# Reading an antibody Fv against a bacterial thioesterase

Target thioesterase: MLAKLPMAYLAGLRIATLTSELASVTIPYKYINKNPFNSIYFACLSMAAELSTGALCMMYVYRAHPAISMLVVHMEADFTKKAVGTITFTCQDGQLIQQAVETTKAAGQGVTVTATSIGTDERGEQVAIFRYTWSLKAKTGS

Starting Fv: VH: QVQLQESGPGLVKPSQTLSLTCSFSGFSLSDSKYSVGWIRQPSGKGLEWLAHIFASGAKLYNPSLKSRLTISKDTSKNQVSLKITSVTAADTAVYFCARRHLYLRALDSWGQGTLVTVSS VL: DIQMTQSTSSLSASVGDRVTITCRASQSVDNYLNWYQQKPGKAVKLLIYWASSLQSGVPSRFSGSGSGTDYTLTISSLQQEDFATYFCQQSLFIHWTFGQGTKLEIK

A model of the two together, with the target as the first chain:
């Protein structure tokens, strides 16, 4: 999976957990990921958070019949503490995403689902909140 | 008829390990819609979340207590267990288990709770 | 961590009164806000989820409202069985946190 995401690979992102219920993605503090203030650059945090939500989407759409397209259509973020050290982004919205996948399959219409990813530092303190809105659409007659 | 029931020792001496078991019926942790968690309430105080365990075996812990907590499950017996090591008087509380509905993000069924007192 | 504050710890009311219980989060919880009822000798009961959705089997006199950081539970006409302690709880963040509770007492 990460071999097809070269920026994620270079930044050192790792999928630590992927189950039907949740996904977690780690991002290390590295020179390539730093901002001028000795913490992780917010765009790199965003990439890790996006992957935690997108990994759940990809798991549920993998080899679906009919095929389902997925696309980020909106994102929001709040940064609550300085991101130092390795940050873990956890998305617990597997059931929400599964229901959206079943809805687009049943209706044949596009649906959106907003998944939340929470970034925590090595002490377990929350440093960022991301909300990613995915558009999922079962393809008809593809 | 979802039901959860906590069982525990009632009285535990300081420095020992507190072991709790949640037995439940009317649902299964093989169903990924649910997780089971533990919440405690010291006398006259608020509720404190301790841990969840998911159908997959994934676990989340309250980070202020993480080094002392172990949650586990036995899906075939419909049981979830919690251990708290090195207990002190601050661990005296009513302990609840509850089912979390993952889509609702809510604790939609609770046990009645079991009192655990930490005393010499 | 997200602090959930119920500014009123105890509230006295009579049967038939309209009662409002408030809950404030230290930051937005995006309507991931639940309300629970705790009575002595009974299991805790989920009343409201997603800020305003009524759990199955809960009487329609209970309602929830609010957004962002400010949420309310309303009982439109208090009944004898509604004297209990009420807790709010946020479920957005990994560390689920509860309000301190509001005890609803007779008179």
């Amino acid at each position: 999976m990460l071999a097809k995401l070269p920026m994620a690979y270079l930044a050192g992102l790792r999928i630590a957990t992927l189950t039907s219920e949740l996904a977690s993605v780690t991002i290390p503090y590295k020179y390539i990921n730093k901002n001028p203030f000795n913490s992780i650059y917010f765009a790199c945090l965003s990439m890790a958070a996006e992957l935690s939500t997108g990994a759940l989407c990809m798991m549920y759409v993998y080899r679906a019949h009919p095929a389902i397209s997925m696309l980020v259509v909106h994102m929001e973020a709040d940064f609550t503490k300085k991101a130092v050290g390795t940050i873990t982004f956890t998305c617990q919205d597997g059931q929400l995403i599964q229901q959206a996948v079943e809805t687009t399959k049943a209706a044949g219409q596009g649906v959106t689902v907003t998944a939340t990813s929470i970034g925590t530092d090595e002490r377990g303190e929350q440093v960022a909140i991301f909300r990613y809105t995915w558009s999922l659409k079962a393809k008809t007659g593809s | 008829q979802v039901q959860l029931q906590e069982s525990g020792p009632g009285l535990v001496k300081p420095s020992q390990t507190l072991s709790l078991t949640c037995s439940f019926s009317g649902f299964s942790l093989s169903d990924s819609k649910y997780s089971v968690g533990w919440i405690r309430q010291p006398s006259g105080k608020g509720l404190e979340w301790l841990a969840h365990i998911f159908a997959s075996g994934a676990k989340l812990y309250n980070p202020s207590l993480k080094s002392r907590l172990t949650i586990s499950k036995d899906t075939s017996k419909n049981q979830v267990s919690l251990k708290i090591t090195s207990v002190t008087a601050a661990d005296t509380a009513v302990y609840f288990c509850a089912r979390r509905h993952l889509y609702l993000r809510a604790l939609d069924s609770w046990g009645q709770g079991t009192l655990v007192t930490v005393s010499s | 961590d997200i602090q959930m504050t119920q500014s009123t710890s105890s509230l006295s009311a009579s049967v038939g009164d309209r009662v409002t219980i408030t809950c404030r989060a230290s930051q937005s919880v995006d309507n991931y806000l639940n309300w629970y009822q705790q009575k002595p000798g009974k299991a805790v009961k989920l009343l409201i989820y997603w800020a305003s959705s009524l759990q199955s089997g809960v009487p329609s006199r209970f309602s929830g409202s609010g957004s962002g950081t400010d949420y309310t539970l309303t009982i439109s006409s208090l009944q004898q069985e509604d004297f209990a302690t009420y807790f709010c709880q946020q479920s957005l963040f990994i560390h689920w946190t509860f309000g301190q509770g509001t005890k609803l007492e007779i008179k």

The site spans the target's loop around Glu21, a loop and helix from Gln92 to Gln99, and strands carrying Thr90, Thr116, Ile118, Ile129 and Arg131. The heavy chain (HC) meets the first two regions, and the light chain (LC) covers those strands. Binder residues carry HC or LC, target residues have no prefix, and numbering is sequential along each chain. All structures and binding effects here are computed, not measured. Each mutant is compared with the baseline, the best design so far.

## LC Ile94→Phe, LC His95→Tyr

Q: What do larger side chains do in CDR-L3?

A: Predicted binding is about the same, so the baseline stays. LC Phe94 keeps the contacts with Thr90 and Ile118 and adds Gln92. LC Tyr95 rests against Thr120, whereas histidine grazed Gly124 and Gln126. Extra contact brings no evident benefit.

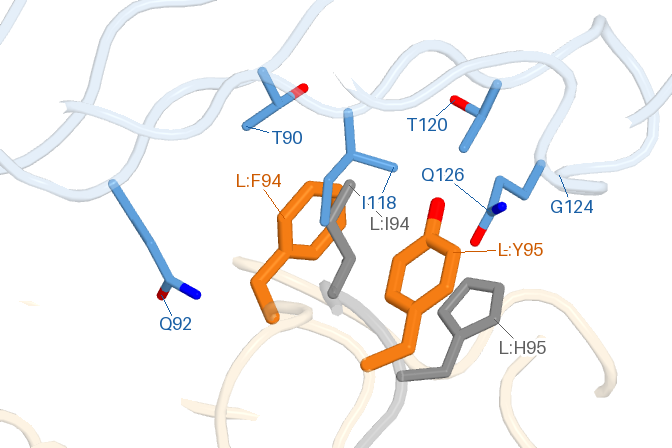
LC Ile94→Phe and LC His95→Tyr near Thr90, Ile118 and Thr120, with old side chains gray, new ones orange and target residues blue. In every panel, a dashed line is a polar contact in that particular model; a bond that most other predictions lack is treated as absent in the text.

## HC Arg105→Glu, LC Leu92→Ile

Q: What follows from reversing a charge and reshaping a leucine?

A: Computed binding goes down sharply, with no reliable pose. HC Arg105 formed a salt bridge with Asp93, and LC Leu92 lay against Thr116. Glutamate would plausibly repel Asp93, though either mutation could contribute.

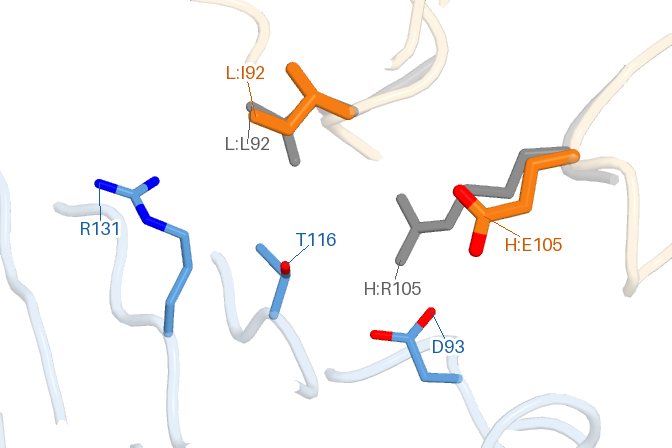
HC Arg105→Glu and LC Leu92→Ile overlaid on the baseline pose, near Asp93, Thr116 and Arg131.

## HC Ala55→Ile, HC Tyr103→Ser, LC Phe93→Ile

Q: What if two rings go and an alanine grows?

A: Predicted binding is far weaker, and the Fv's placement is uncertain. HC Ala55 hydrogen-bonded to Glu21 through its backbone, HC Tyr103 covered Leu96 and Gln99, and LC Phe93 covered Ile118, Gln126 and Ile129. Crowding near Glu21 or lost packing could be responsible.

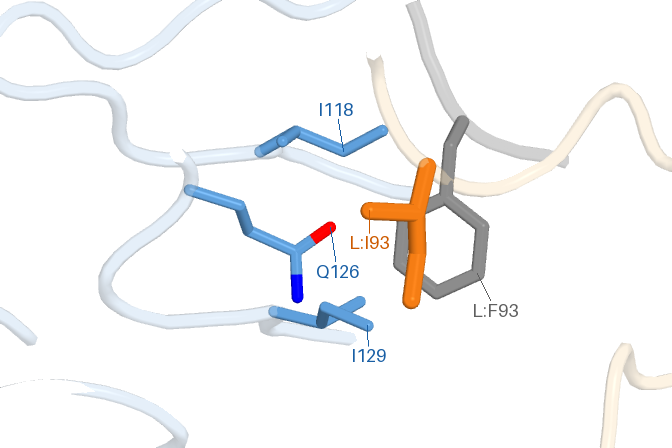
LC Phe93→Ile beside Ile118, Gln126 and Ile129.

## HC His101→Asn, HC Leu102→Asn

Q: How does CDR-H3 respond to two asparagines?

A: The pair is predicted to strengthen binding greatly and joins the baseline. HC position 101 has no stable target contact before or after. HC Asn102 keeps leucine's contact with Gln95 but drops Glu21, while HC Tyr103 gains Gln95. An amide may suit these polar neighbours better than leucine, although neither mutation is tested alone.

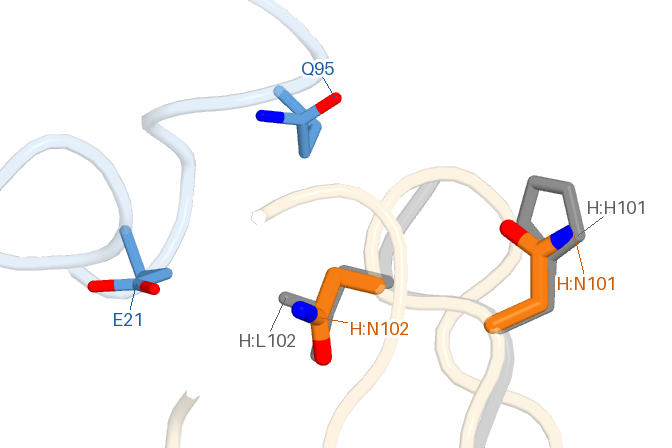
HC His101→Asn and HC Leu102→Asn, shown with Glu21 and Gln95.

## HC Lys33→Arg, HC Leu60→Asn, HC Arg105→Asn

Q: What happens with one mutation in each heavy-chain CDR?

A: This mutant is expected to reduce affinity greatly and has no dependable pose. HC Lys33 and HC Leu60 only brushed the target, whereas HC Arg105 lay against Gln92 and paired with Asp93. Neutral asparagine cannot make that salt bridge, the likeliest loss.

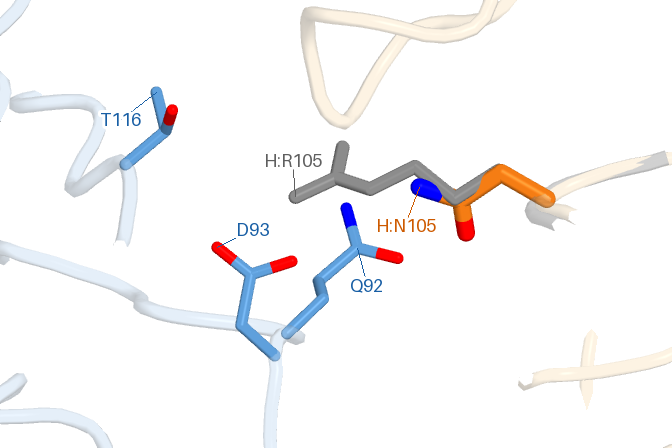
HC Arg105→Asn overlaid on the baseline pose, near Gln92 and Asp93.

## HC Ser30→Thr, HC Lys33→Asn, LC Ile94→Leu

Q: What comes of two conservative swaps and one less positive charge?

A: Computed binding goes up, and all three carry forward. LC Leu94 still meets Thr90 and Ile118, though a backbone hydrogen bond to Gln126 disappears. HC Thr30 makes no lasting contact, HC Asn33 skims Gln95 and Gln98, and neighbouring HC Ser32 gains a backbone hydrogen bond to Gln95. CDR-H1 may be better seated.

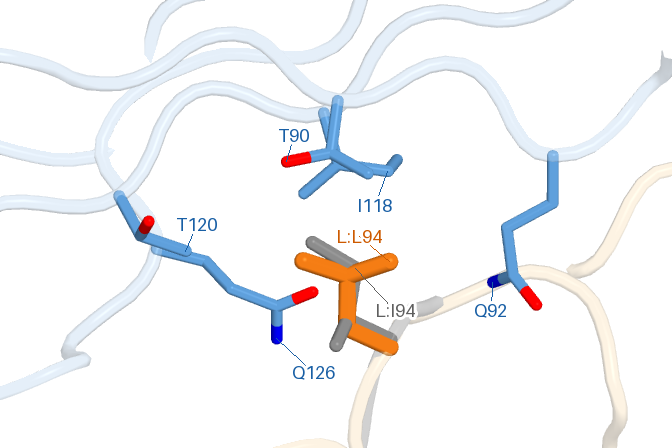
LC Ile94→Leu beside Thr90, Ile118 and Gln126.

## HC Asn33→Leu, HC Leu60→Ser

Q: What if two peripheral positions trade polarity?

A: Predicted binding is much weaker, and the pose shifts. Neither position gripped the target, and neither does now. However, HC Ser32 loses its hydrogen bonds to Gln95 and LC Leu92 leaves Thr116, suggesting an indirect effect on how the loops sit.

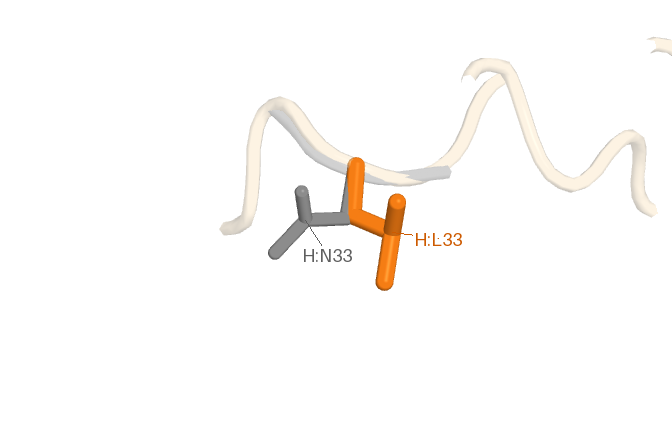
HC Asn33→Leu, with the baseline overlaid on the mutant's pose.

## HC Phe54→Tyr, HC Ser56→Val, HC Tyr103→Asn

Q: Suppose CDR-H2 gains one hydroxyl and loses another, while CDR-H3 gives up a ring?

A: Computed binding goes down steeply, leaving no convincing pose. HC Phe54 lay against Glu21 and Leu22, HC Ser56 hydrogen-bonded to Glu21, and HC Tyr103 spanned Gln95, Leu96 and Gln99. Valine has no hydroxyl and asparagine covers less helix, so both regions may suffer.

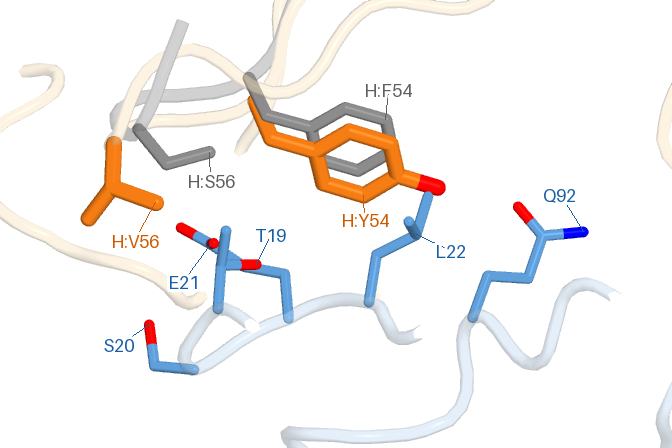
HC Phe54→Tyr and HC Ser56→Val near Thr19, Glu21 and Leu22.

## HC Ser32→Arg, HC Phe54→Ile

Q: How do arginine and isoleucine fare beside Glu21?

A: They are predicted to weaken binding severely, and no trustworthy pose emerges. HC Ser32 touched Glu21 and hydrogen-bonded to Gln95. Arginine may be too bulky there despite its complementary charge, and isoleucine may not replace the ring against Glu21 and Leu22.

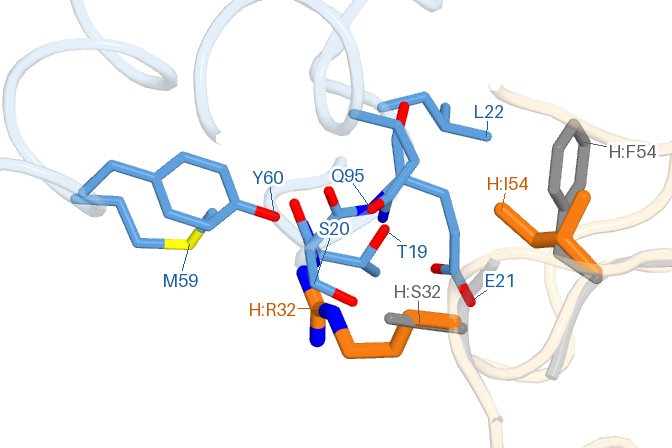
HC Ser32→Arg and HC Phe54→Ile overlaid on the baseline pose, near Glu21, Leu22 and Gln95.

## HC Tyr103→Lys, LC Leu94→Ile

Q: What does lysine do at the helix when LC position 94 reverts?

A: Predicted binding is weaker. HC Lys103 keeps Gln95 but loses Leu96 and Gln99, and HC Ser32 moves its hydrogen bonds from Gln95 to Ser20 and Glu21. LC Ile94 retains Thr90 and Ile118. A flexible chain probably covers the helix less well than a ring, though the reversion may also matter.

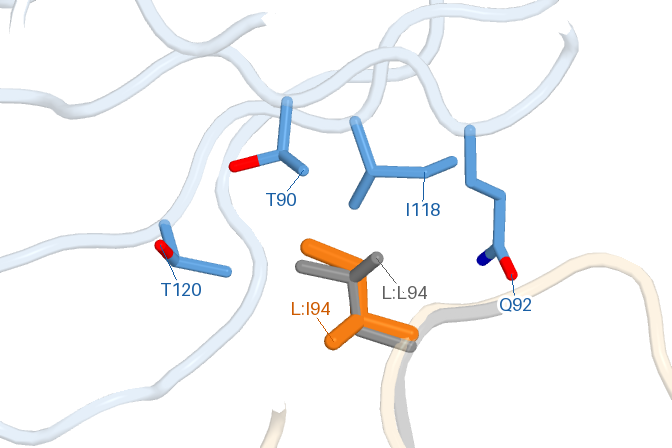
LC Leu94→Ile beside Thr90 and Ile118.

## HC Arg100→Tyr, LC Leu92→Ile, LC Phe93→Arg

Q: What if CDR-H3 loses an arginine and a reshaped CDR-L3 gains one?

A: The combination is expected to reduce affinity sharply, with the pose unresolved. HC Arg100 hydrogen-bonded to Gln92, while the two LC residues covered Thr116, Ile118, Gln126 and Ile129. Losing that bond or placing charge against the target's isoleucines could be costly.

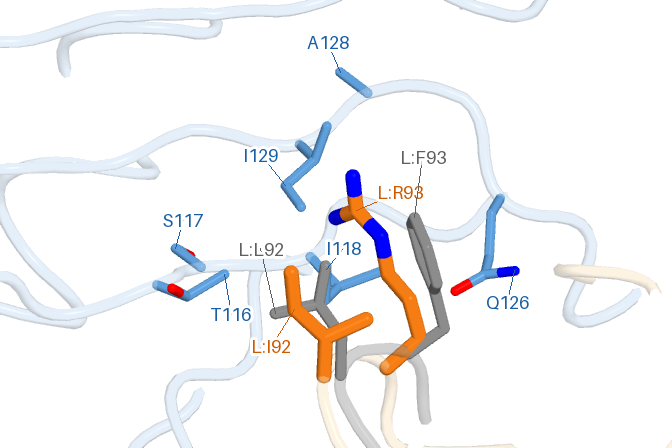
LC Leu92→Ile and LC Phe93→Arg overlaid on the baseline pose, near Thr116, Ile118 and Ile129.

## HC Asn33→Lys, LC Phe93→Ala

Q: What happens when lysine returns and phenylalanine shrinks to alanine?

A: Computed binding is essentially unchanged, and the baseline stays. LC Ala93 only grazes Gln92, Ile118 and Gln126. LC Leu92 loses Ile129, and HC Ser32 loses its backbone bond to Gln95. These losses do not explain the even result, but the ring appears dispensable here.

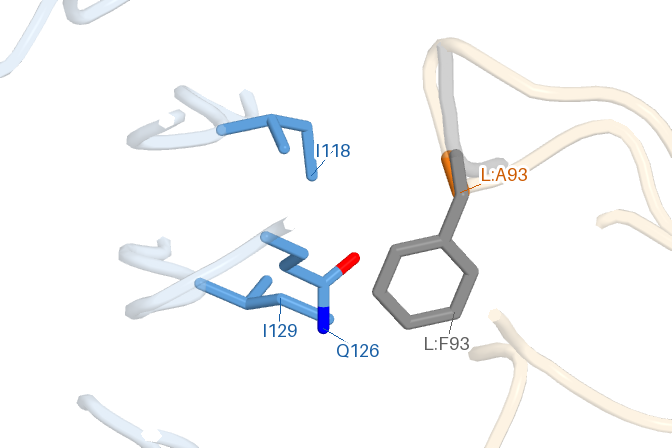
LC Phe93→Ala beside Ile118, Gln126 and Ile129.

## HC Asn102→Ser, HC Tyr103→Lys, LC Leu94→Ile

Q: How does adding serine alter the earlier lysine and isoleucine pair?

A: Predicted binding is far weaker than the baseline's, without a credible pose. The pair alone cost less, which suggests that HC Asn102 matters, at least in this setting. It lay against Gln95, which the shorter serine may not reach.

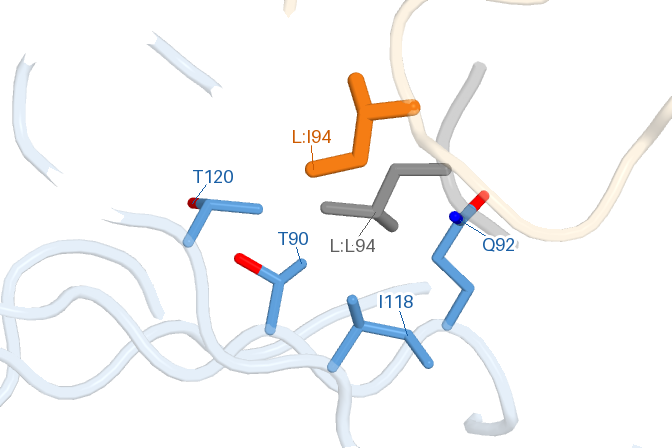
LC Leu94→Ile with Thr90, Gln92, Ile118 and Thr120.

## HC Ser35→Ala, HC Leu104→Arg

Q: What about two positions that make no stable target contact?

A: This mutant is expected to enhance affinity and becomes the baseline. Neither new side chain steadily touches the target, so contacts do not explain the gain. Loop support or overall charge might contribute.

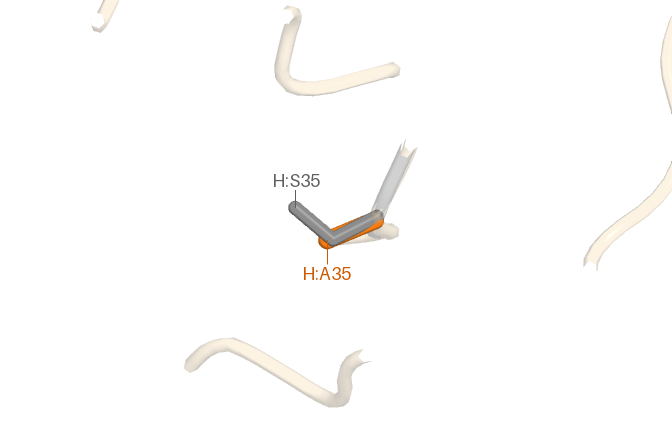
A close view of HC Ser35→Ala.

## HC Phe54→Arg, HC Tyr103→Leu

Q: What if one ring gives way to a charge and another to leucine?

A: Computed binding goes down, and the Fv docks differently. HC Arg54 leaves Glu21 and Leu22 for a salt bridge with Glu125 and a hydrogen bond to the Gly124 backbone. HC Leu103 leaves the helix and merely brushes Gln92. The new bonds apparently do not repay the lost packing.

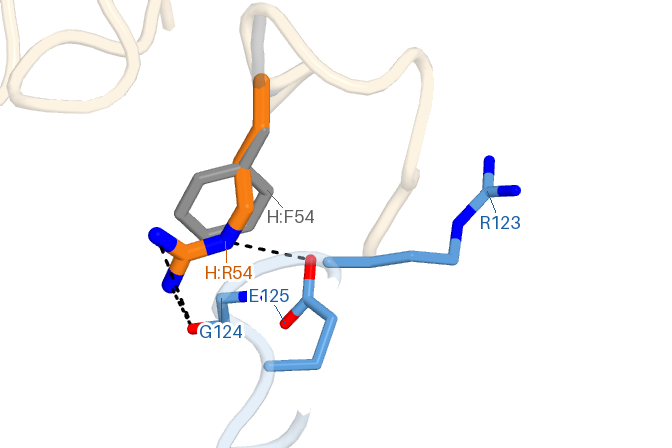
HC Phe54→Arg near Arg123, Gly124 and Glu125, with the baseline overlaid on the mutant's pose.

## LC Asp30→Glu, LC Leu92→Val, LC Phe93→Ile

Q: How does the light chain respond to similar chemistry in different shapes?

A: These mutations are predicted to weaken binding greatly, and placement becomes unreliable. LC Asp30 formed a salt bridge with Arg131, whose geometry the longer glutamate may disturb. Valine and isoleucine branch near the backbone and may fit poorly over Thr116, Ile118 and Ile129.

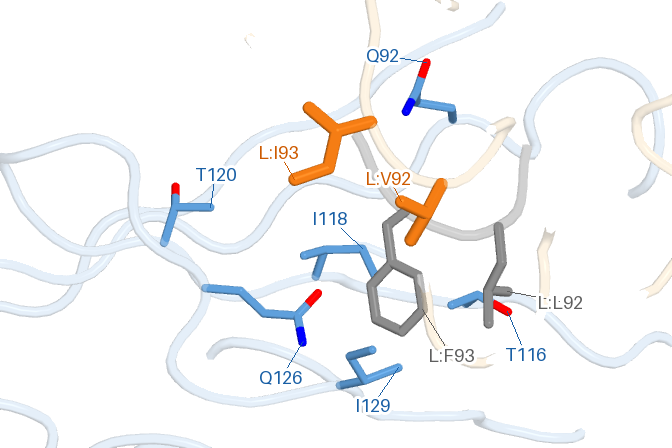
LC Leu92→Val and LC Phe93→Ile near Thr116, Ile118 and Ile129.

## HC Phe54→Val, HC Tyr103→Phe, HC Arg105→Lys

Q: What do related side chains do at three heavy-chain contacts?

A: Predicted binding is much weaker, with no well-defined pose. Valine offers less surface to Glu21 and Leu22, phenylalanine lacks tyrosine's hydroxyl at the helix, and lysine lacks arginine's forked group for pairing with Asp93. Any of these could contribute.

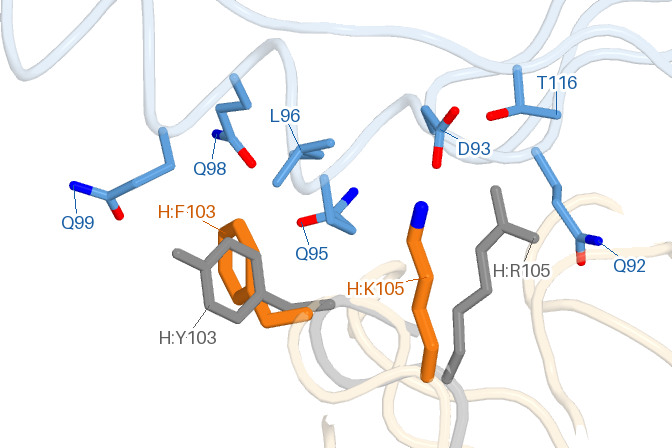
HC Arg105→Lys and HC Tyr103→Phe overlaid on the baseline pose, near Asp93, Leu96 and Gln99.

## The final design and what the target wants

The best design carries HC Ser30→Thr, HC Lys33→Asn, HC Ser35→Ala, HC His101→Asn, HC Leu102→Asn, HC Leu104→Arg and LC Ile94→Leu. Its predicted binding is far stronger than the starting Fv's, and its interface is modelled with confidence.

Final Fv: VH: QVQLQESGPGLVKPSQTLSLTCSFSGFSLTDSNYAVGWIRQPSGKGLEWLAHIFASGAKLYNPSLKSRLTISKDTSKNQVSLKITSVTAADTAVYFCARRNNYRRALDSWGQGTLVTVSS VL: DIQMTQSTSSLSASVGDRVTITCRASQSVDNYLNWYQQKPGKAVKLLIYWASSLQSGVPSRFSGSGSGTDYTLTISSLQQEDFATYFCQQSLFLHWTFGQGTKLEIK

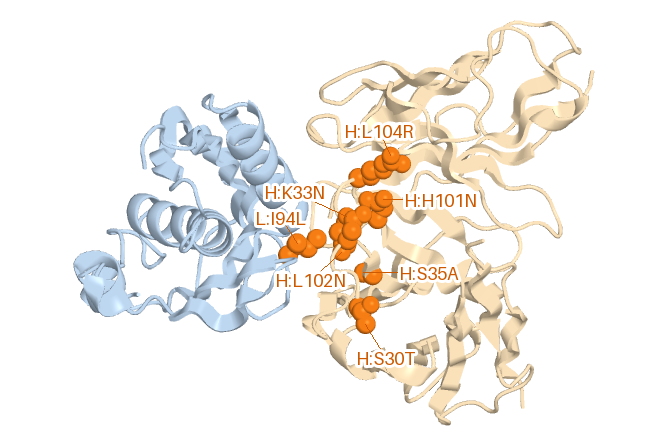
The final complex, with the target pale blue, the binder pale orange and mutated side chains as orange spheres.

The predictions favor keeping the central contacts, although every mutant combines mutations, so individual preferences are inferences. Around Glu21 and Leu22, they favor small hydrogen-bonding residues, HC Ser32 and HC Ser56, beside aromatic HC Phe54. HC Arg100 and HC Arg105 serve Gln92 and Asp93, while HC Tyr103 lays a broad ring across Gln95, Leu96 and Gln99. On the strands, acidic LC Asp30 pairs with Arg131, and LC Leu92 and LC Leu94 provide nonpolar packing. LC Phe93 also lies there, but alanine is tolerated in one pairing.

The predictions disfavor combinations that remove the heavy chain's contacting rings or arginines, enlarge its small residues near Glu21, or put isoleucine or valine at LC position 92. The computed gains come with asparagines at HC positions 101 and 102 and with mutations mostly outside the main contacts. Even those surroundings need care, since changing HC Asn33 and HC Leu60 together is predicted to weaken binding greatly.